# Designing a nanobody against a Nitrospira winged helix-turn-helix protein

The target, a winged helix-turn-helix domain-containing protein from Nitrospira sp.: MLRTDALESAIRQELARVGTCTLEELNERVPYYSWNQVFSAVDRLSRAGTVTLQRPDSSDYILSLAPR

The starting nanobody, numbered sequentially along its chain: QVQLQESGGGLVAAGGSLRLSCAASGNSGEIANTGWYRQAPGKERELVASITSGGRTQYADSVKGRFTISRDNAKNTVYLAMASLKPEDTAVYYCAAYVLDPLPGLPNSARLSTYWGQGTQVTVSS

Predicted complex (target, then binder):
Amino acid sequence: MLRTDALESAIRQELARVGTCTLEELNERVPYYSWNQVFSAVDRLSRAGTVTLQRPDSSDYILSLAPR
Amino acid sequence: QVQLQESGGGLVAAGGSLRLSCAASGNSGEIANTGWYRQAPGKERELVASITSGGRTQYADSVKGRFTISRDNAKNTVYLAMASLKPEDTAVYYCAAYVLDPLPGLPNSARLSTYWGQGTQVTVSS
């Protein structure tokens, strides 16, 4: 349980740095985790309201930190 | 909202082959990633293989070279071809999908949700 905090923190830090990225780009930036670990962390972050996934122009979904 | 149905499990002799299927149905968003997991008695569920919507694959070290994951987008189905099966591959195999579900009232926004199948038993006899 607490070990997943490191991945969630890394995701938040990366999004703070770059602003937005795709899920594919996120997988490339946290290479020591499996894609399933990354997607599960994004599931948890999105349920908590910490991140959003948006598709403003019919492109890929873009992940970003939620304003709050 | 997404339903996953696994099939193709059964009893097979060591050295044999099986192909598992995971068919997705229901009112689904875009599937970003599909994975196969397995759980042997007394052990934790472990990732076996996954495939992204772009077709990139990952495998557990224990199955590399023996298992192949693939997807048929027209049928919304992901397959796990298992070859050179060993008794230690005996487990319940679960399909999981990571789905971009549109948020109600915000059609350009989504949540990433995880859906699981009920599992299919694979038993490899020596």
């Amino acid at each position: 349980m607490l070990r997943t905090d490191a991945l969630e923190s890394a995701i938040r830090q990366e999004l703070a740095r770059v602003g937005t990225c795709t899920l594919e780009e996120l997988n490339e930036r946290v290479p020591y985790y499996s894609w399933n670990q990354v997607f599960s962390a994004v599931d948890r972050l999105s349920r908590a309201g910490t991140v959003t996934l948006q598709r403003p122009d019919s492109s890929d979904y873009i992940l970003s930190l939620a304003p709050r | 909202q997404v339903q996953l149905q696994e099939s193709g499990g059964g009893l097979v002799a060591a050295g044999g082959s099986l192909r598992l299927s995971c068919a997705a149905s229901g009112n689904s968003g875009e599937i970003a990633n599909t994975g196969w997991y397995r759980q042997a008695p007394g052990k934790e569920r472990e990732l076996v293989a996954s495939i992204t919507s772009g077709g990139r694959t990952q495998y557990a070290d224990s199955v590399k070279g023996r298992f192949t994951i693939s997807r048929d987008n027209a049928k919304n189905t992901v397959y796990l071809a298992m070859a050179s099966l060993k008794p230690e591959d005996t487990a319940v195999y679960y399909c999981a999908a990571y789905v971009l579900d549109p948020l109600p009232g915000l059609p350009n926004s989504a949540r990433l949700s995880t859906y699981w199948g009920q599992g299919t038993q694979v038993t490899v006899s020596s």

All structures and binding changes here are computed by a model, not measured.

## CDR1 and CDR2 beside the target helix

Binder Ala32 only grazes target Phe39. What happens if we mutate alanine 32 to glycine?

Result: A predicted loss against the starting design, our first baseline. The model cannot place the variant confidently, perhaps because glycine loosens CDR1.

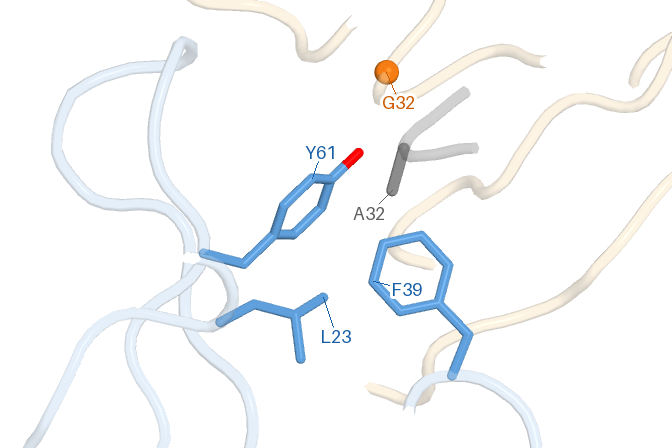
Alanine 32 to glycine near target Leu23, Phe39 and Tyr61, with the old side chain gray, the new one orange and target residues blue. Each close-up shows one of several predicted models, with close polar atoms joined by dashes; the text follows the consensus of the predictions, so the two can differ.

In CDR2, Thr52 rests against target Trp35. How does threonine 52 to asparagine fare?

Result: It is a better predicted binder and becomes the baseline. Asn52 also lies against Trp35, so the contacts leave the gain unexplained.

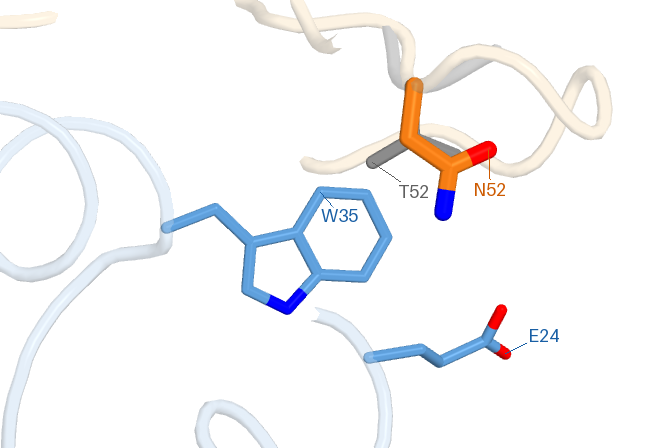
Threonine 52 to asparagine, with target Glu24 and Trp35.

## CDR3 along the target strand

Binder Ala110 forms a backbone hydrogen bond with target Leu53 and touches target Tyr61. What does alanine 110 to serine do?

Result: The variant is expected to be a much weaker binder, with no reliable placement. The added hydroxyl may fit poorly in a snug, nonpolar spot.

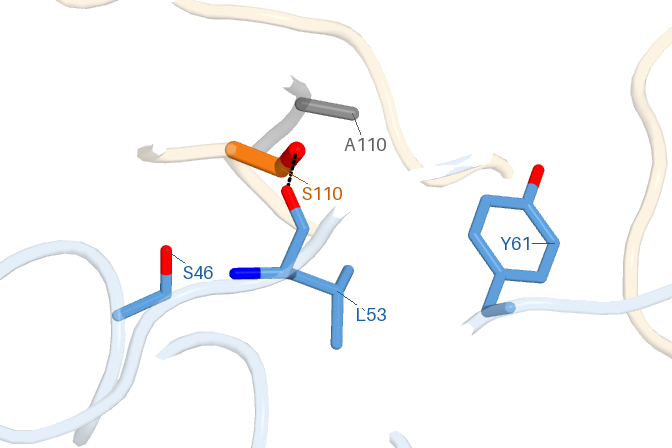
Alanine 110 to serine, with target Ser46, Leu53 and Tyr61.

## The patch around target Trp35 and Phe39

Asn33 in CDR1 hydrogen-bonds to target Asn36 and contacts Phe39. What if we mutate asparagine 33 to phenylalanine?

Result: A large predicted gain, giving a new baseline. Phe33 packs against target Trp35, Asn36 and Phe39. Binder Ser50 gains contact with target Trp35 and Leu112 with Asp43, while binder Leu47 leaves target Asn36 and Tyr98 leaves Ser40. A ring between two target aromatics probably buries enough nonpolar surface to outweigh the lost hydrogen bonds.

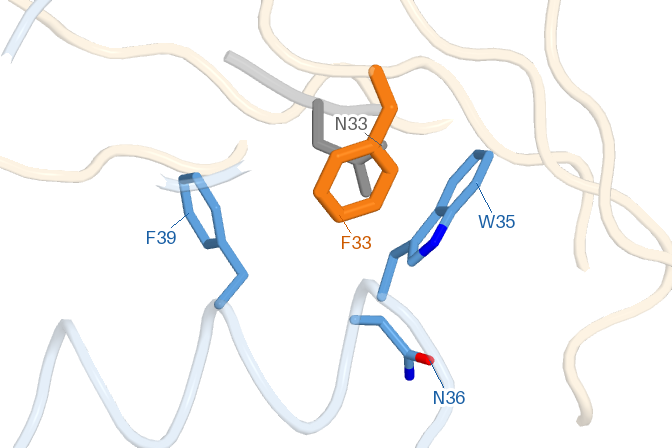
Asparagine 33 to phenylalanine, with target Trp35, Asn36 and Phe39.

Binder Phe33 covers those three residues, and Tyr98 in CDR3 shares target Asn36 and Phe39. How about phenylalanine 33 to asparagine together with tyrosine 98 to histidine?

Result: The pair comes out far behind in the prediction. His98 keeps the tyrosine's partners, while Asn33 regains its hydrogen bond but loses target Trp35. Given the previous variant, removing Phe33 is the likelier cause.

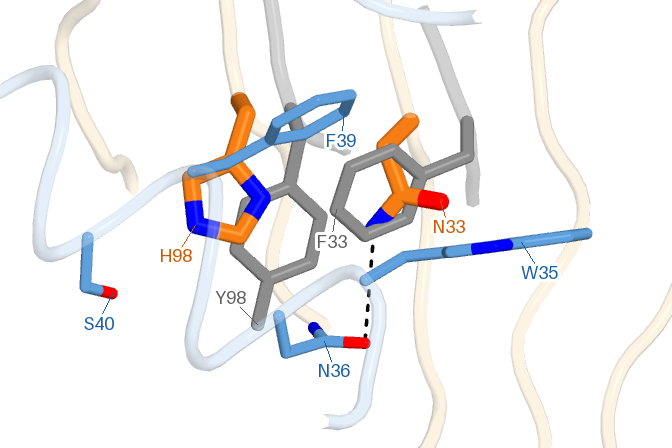
Phenylalanine 33 to asparagine and tyrosine 98 to histidine, with target Trp35, Asn36, Phe39 and Ser40.

Ser50 in CDR2 sits against target Trp35, and Ser109 in CDR3 brushes target Leu53, Gln54 and Tyr61. What follows from serine 50 to arginine plus serine 109 to threonine?

Result: A large predicted loss, and the complex is uncertain. Arginine may be too long for the space beside Trp35, but the two mutations cannot be separated.

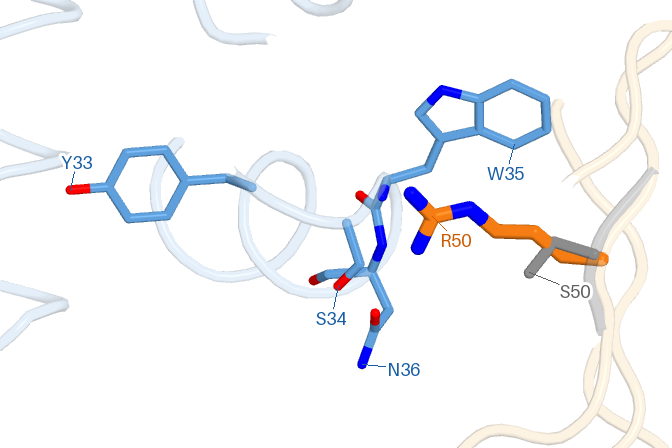
Serine 50 to arginine, overlaid on the baseline's pose, with target Tyr33, Ser34, Trp35 and Asn36.

## CDR3 between target Phe39 and Tyr61

Binder Ala110 still pairs with the backbone of target Leu53, next to Tyr61. What about alanine 110 to arginine?

Result: This is a much poorer predicted binder, with no dependable pose. Since serine also fares badly, the site seems to favor a small, nonpolar side chain that lets the backbones meet.

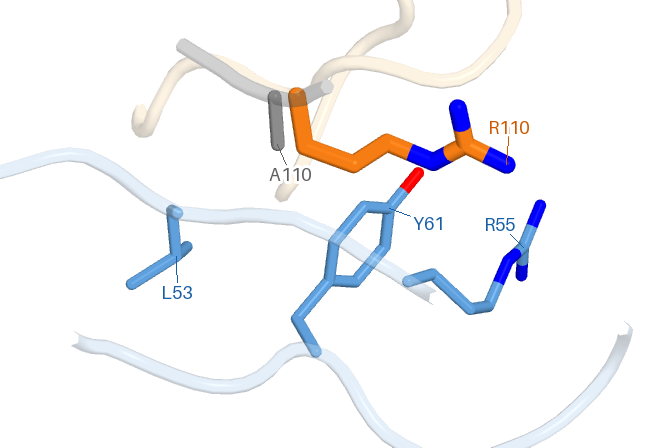
Alanine 110 to arginine, overlaid on the baseline's pose, with target Leu53, Arg55 and Tyr61.

Binder Leu100 nestles among target Phe39, Leu53 and Tyr61. How does leucine 100 to phenylalanine compare?

Result: It comes out far behind in the prediction. The ring trades target Phe39 for Leu23. Binder Tyr37 loses its hydrogen bond to target Asn36, and Arg56 and Leu112 lose contact with target Trp35 and Asp43, respectively. The extra bulk may shift the whole nanobody.

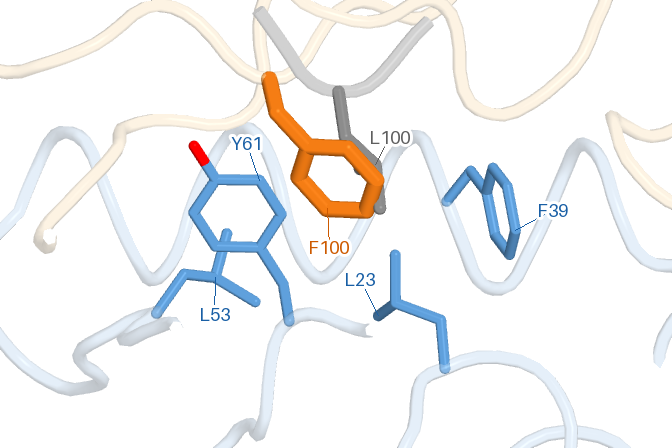
Leucine 100 to phenylalanine, with target Leu23, Phe39, Leu53 and Tyr61.

Its neighbor Val99 hardly reaches target Phe39. What do we expect from valine 99 to alanine?

Result: The predicted loss is large, and no convincing pose emerges. Direct contacts do not account for it; valine may support the shape of CDR3.

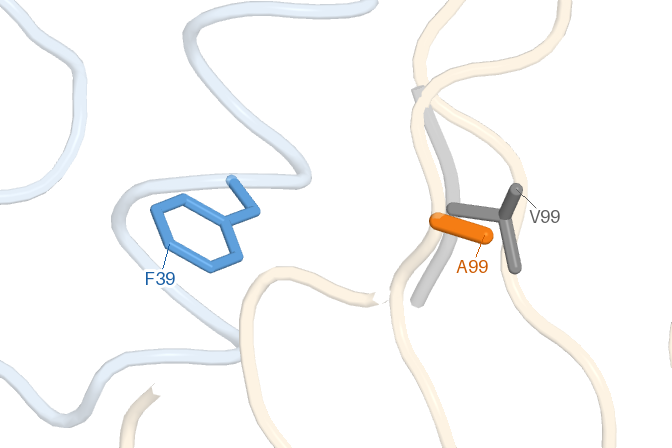
Valine 99 to alanine, with target Phe39.

Binder Tyr98 touches target Asn36 and Phe39, while Leu100 touches target Phe39, Leu53 and Tyr61. What if tyrosine 98 to histidine accompanies leucine 100 to isoleucine?

Result: The variant is expected to be a stronger binder, and both mutations join the baseline. His98 retains only target Phe39 and Ile100 only Tyr61, and binder Tyr37 loses its hydrogen bond to target Asn36. However, binder Pro107 gains a backbone hydrogen bond to Tyr61, and Leu112 reaches target Leu53. CDR3 may settle better, though neither mutation can be credited alone.

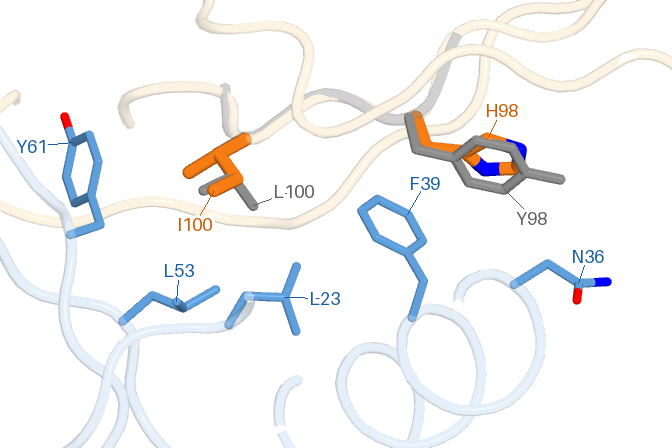
Tyrosine 98 to histidine and leucine 100 to isoleucine, with target Leu23, Asn36, Phe39, Leu53 and Tyr61.

## Around target Trp35

Arg56 in CDR2 leans on target Trp35. What does arginine 56 to alanine change?

Result: The prediction is about level, so the baseline keeps arginine. Ala56 still touches Trp35, suggesting that the long, charged side chain adds little.

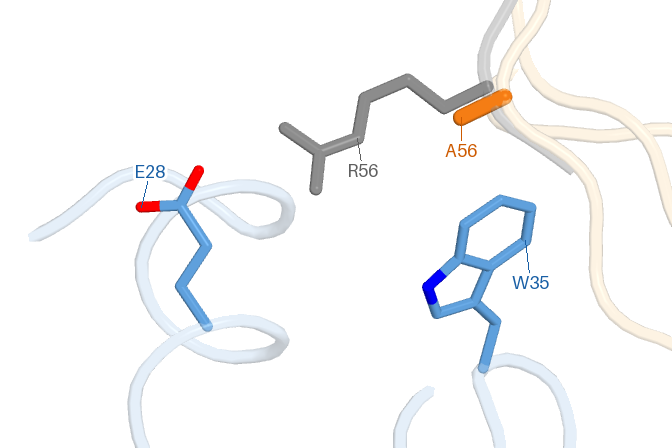
Arginine 56 to alanine, with target Glu28 and Trp35.

Binder Phe33 spans target Trp35, Asn36 and Phe39. How does phenylalanine 33 to isoleucine perform?

Result: It is a poorer predicted binder. Ile33 touches the same residues, and binder Tyr37, Ser50 and His98 even gain hydrogen bonds to target Asn36. A flat ring probably fits this aromatic patch better than a branched chain.

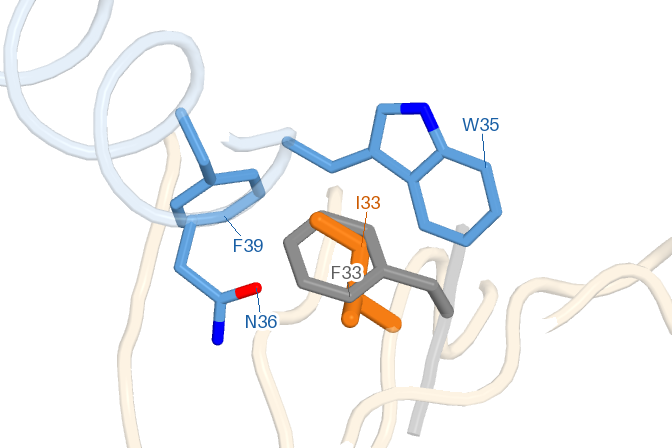
Phenylalanine 33 to isoleucine, with target Trp35, Asn36 and Phe39.

## The pocket beside target Val42

Binder Phe33 holds that patch, while Leu112 in CDR3 sits among target Phe39, Val42, Asp43 and Leu53. What happens with phenylalanine 33 to tryptophan and leucine 112 to phenylalanine?

Result: A large predicted loss, with the placement in doubt. Both side chains grow, and either could crowd the interface.

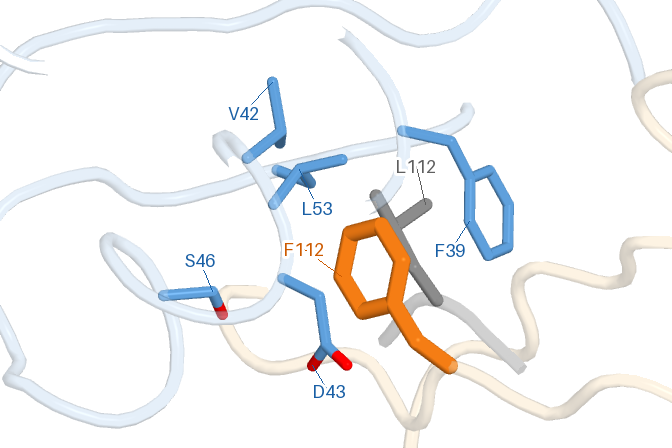
Leucine 112 to phenylalanine, with target Phe39, Val42, Asp43, Ser46 and Leu53.

Starting again from binder Leu112 and its four partners, what does leucine 112 to tyrosine do alone?

Result: The variant is expected to be a much weaker binder. Tyr112 keeps all four, and binder Arg56 gains a salt bridge to target Glu24, but Pro107 loses its hydrogen bond to target Tyr61. The pocket may be too tight for tyrosine, displacing CDR3.

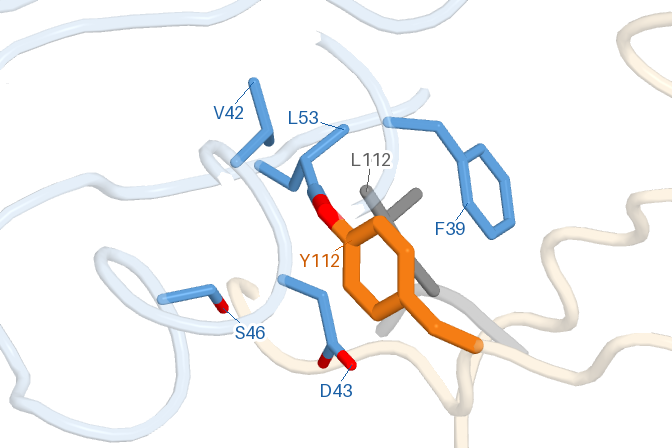
Leucine 112 to tyrosine, with target Phe39, Val42, Asp43, Ser46 and Leu53.

## The edges of the interface

Binder Asn52 lies against target Trp35. What about asparagine 52 to glutamate?

Result: It comes out far behind in the prediction. Glu52 keeps Trp35 but also presses against target Glu24, and repulsion between the two negative charges is the likely cost.

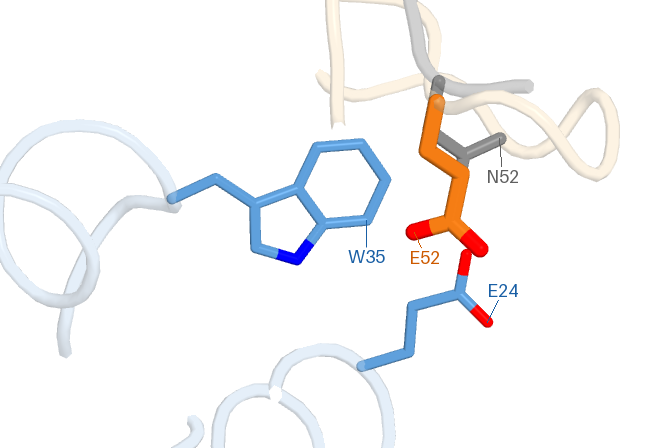
Asparagine 52 to glutamate, with target Glu24 and Trp35.

The backbone of binder Pro107 hydrogen-bonds to target Tyr61. How does proline 107 to isoleucine turn out?

Result: A predicted loss. Ile107 makes no lasting target contact, although binder Asn108 gains packing against target Arg55. Proline's rigidity may hold the backbone in position for the hydrogen bond.

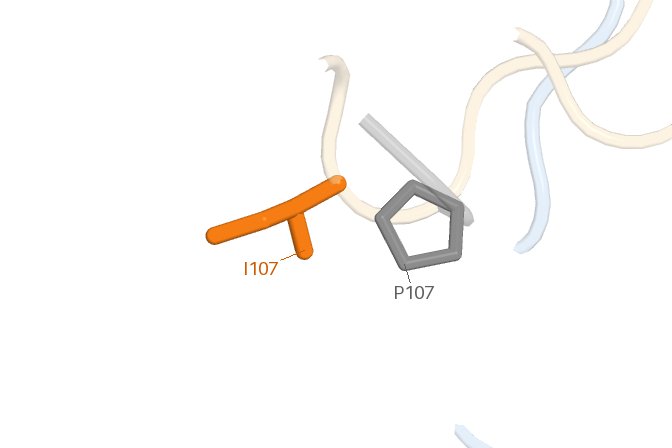
Proline 107 to isoleucine, with no target residue near enough to draw.

## CDR3 from strand to pocket

Binder Asn108 pairs backbone to backbone with target Arg55, and Leu112 fills the pocket by target Val42. What if we combine asparagine 108 to serine with leucine 112 to serine?

Result: This is a much poorer predicted binder, and the model finds no trustworthy arrangement. Serine could still make the backbone bond at 108, so emptying the pocket is the likelier, though unproven, cause.

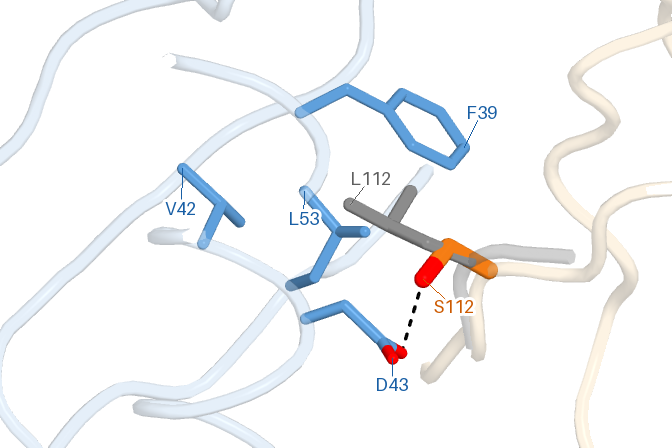
Leucine 112 to serine, with target Phe39, Val42, Asp43 and Leu53.

Binder Leu112 contacts target Phe39, Val42, Asp43 and Leu53. Where does leucine 112 to proline leave us?

Result: The variant comes out behind in the prediction. Pro112 keeps those contacts, but as with tyrosine, the hydrogen bond from binder Pro107 to target Tyr61 disappears. Leucine's shape may be what seats the loop.

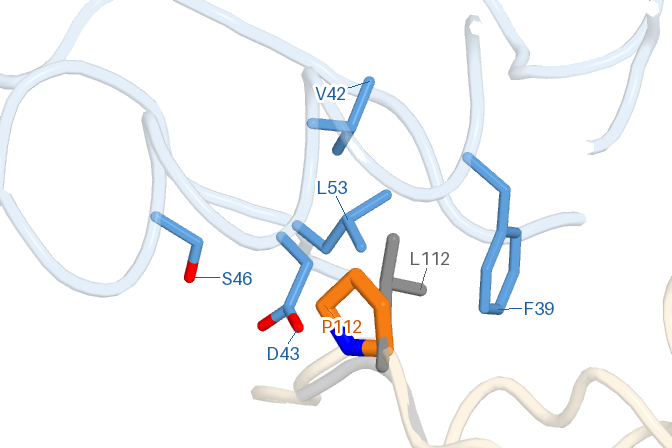
Leucine 112 to proline, with target Phe39, Val42, Asp43, Ser46 and Leu53.

## What this target wants

The best design carries asparagine 33 to phenylalanine, threonine 52 to asparagine, tyrosine 98 to histidine and leucine 100 to isoleucine. It is expected to be a much stronger binder than the start, with a confidently modelled interface.

Its sequence: QVQLQESGGGLVAAGGSLRLSCAASGNSGEIAFTGWYRQAPGKERELVASINSGGRTQYADSVKGRFTISRDNAKNTVYLAMASLKPEDTAVYYCAAHVIDPLPGLPNSARLSTYWGQGTQVTVSS

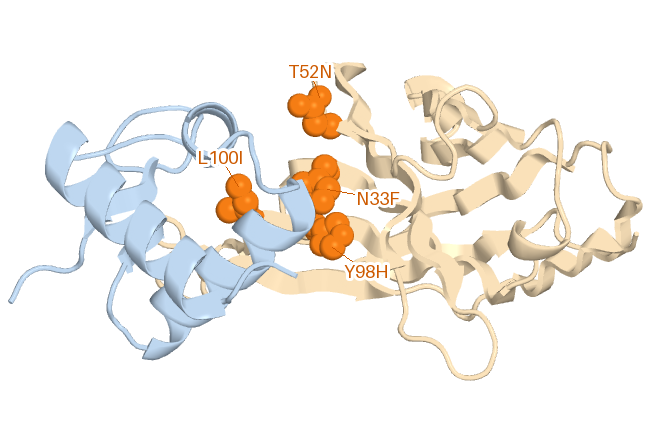
The final complex, with the target pale blue, the binder pale orange and side chains that differ from the start as orange spheres.

Against target Trp35, Asn36 and Phe39, the predictions favor phenylalanine at binder position 33, even over options with more hydrogen bonds. Around Trp35, they prefer neutral asparagine at 52 and tolerate alanine at 56, while binder Gln58 supplies a hydrogen bond to the target backbone.

In CDR3, they favor His98 and Ile100 as a pair, Leu112 in the pocket by target Val42, and a small, nonpolar Ala110. The backbones of binder Pro107, Asn108 and Ala110 bond to target Tyr61, Arg55 and Leu53, respectively.

The predictions argue against aromatic bulk at 100 or 112, proline at 112, polar or long side chains at 110, and negative charge near target Glu24. They also favor keeping binder Ala32, Val99 and Pro107, which may shape the loops despite little side-chain contact with the target.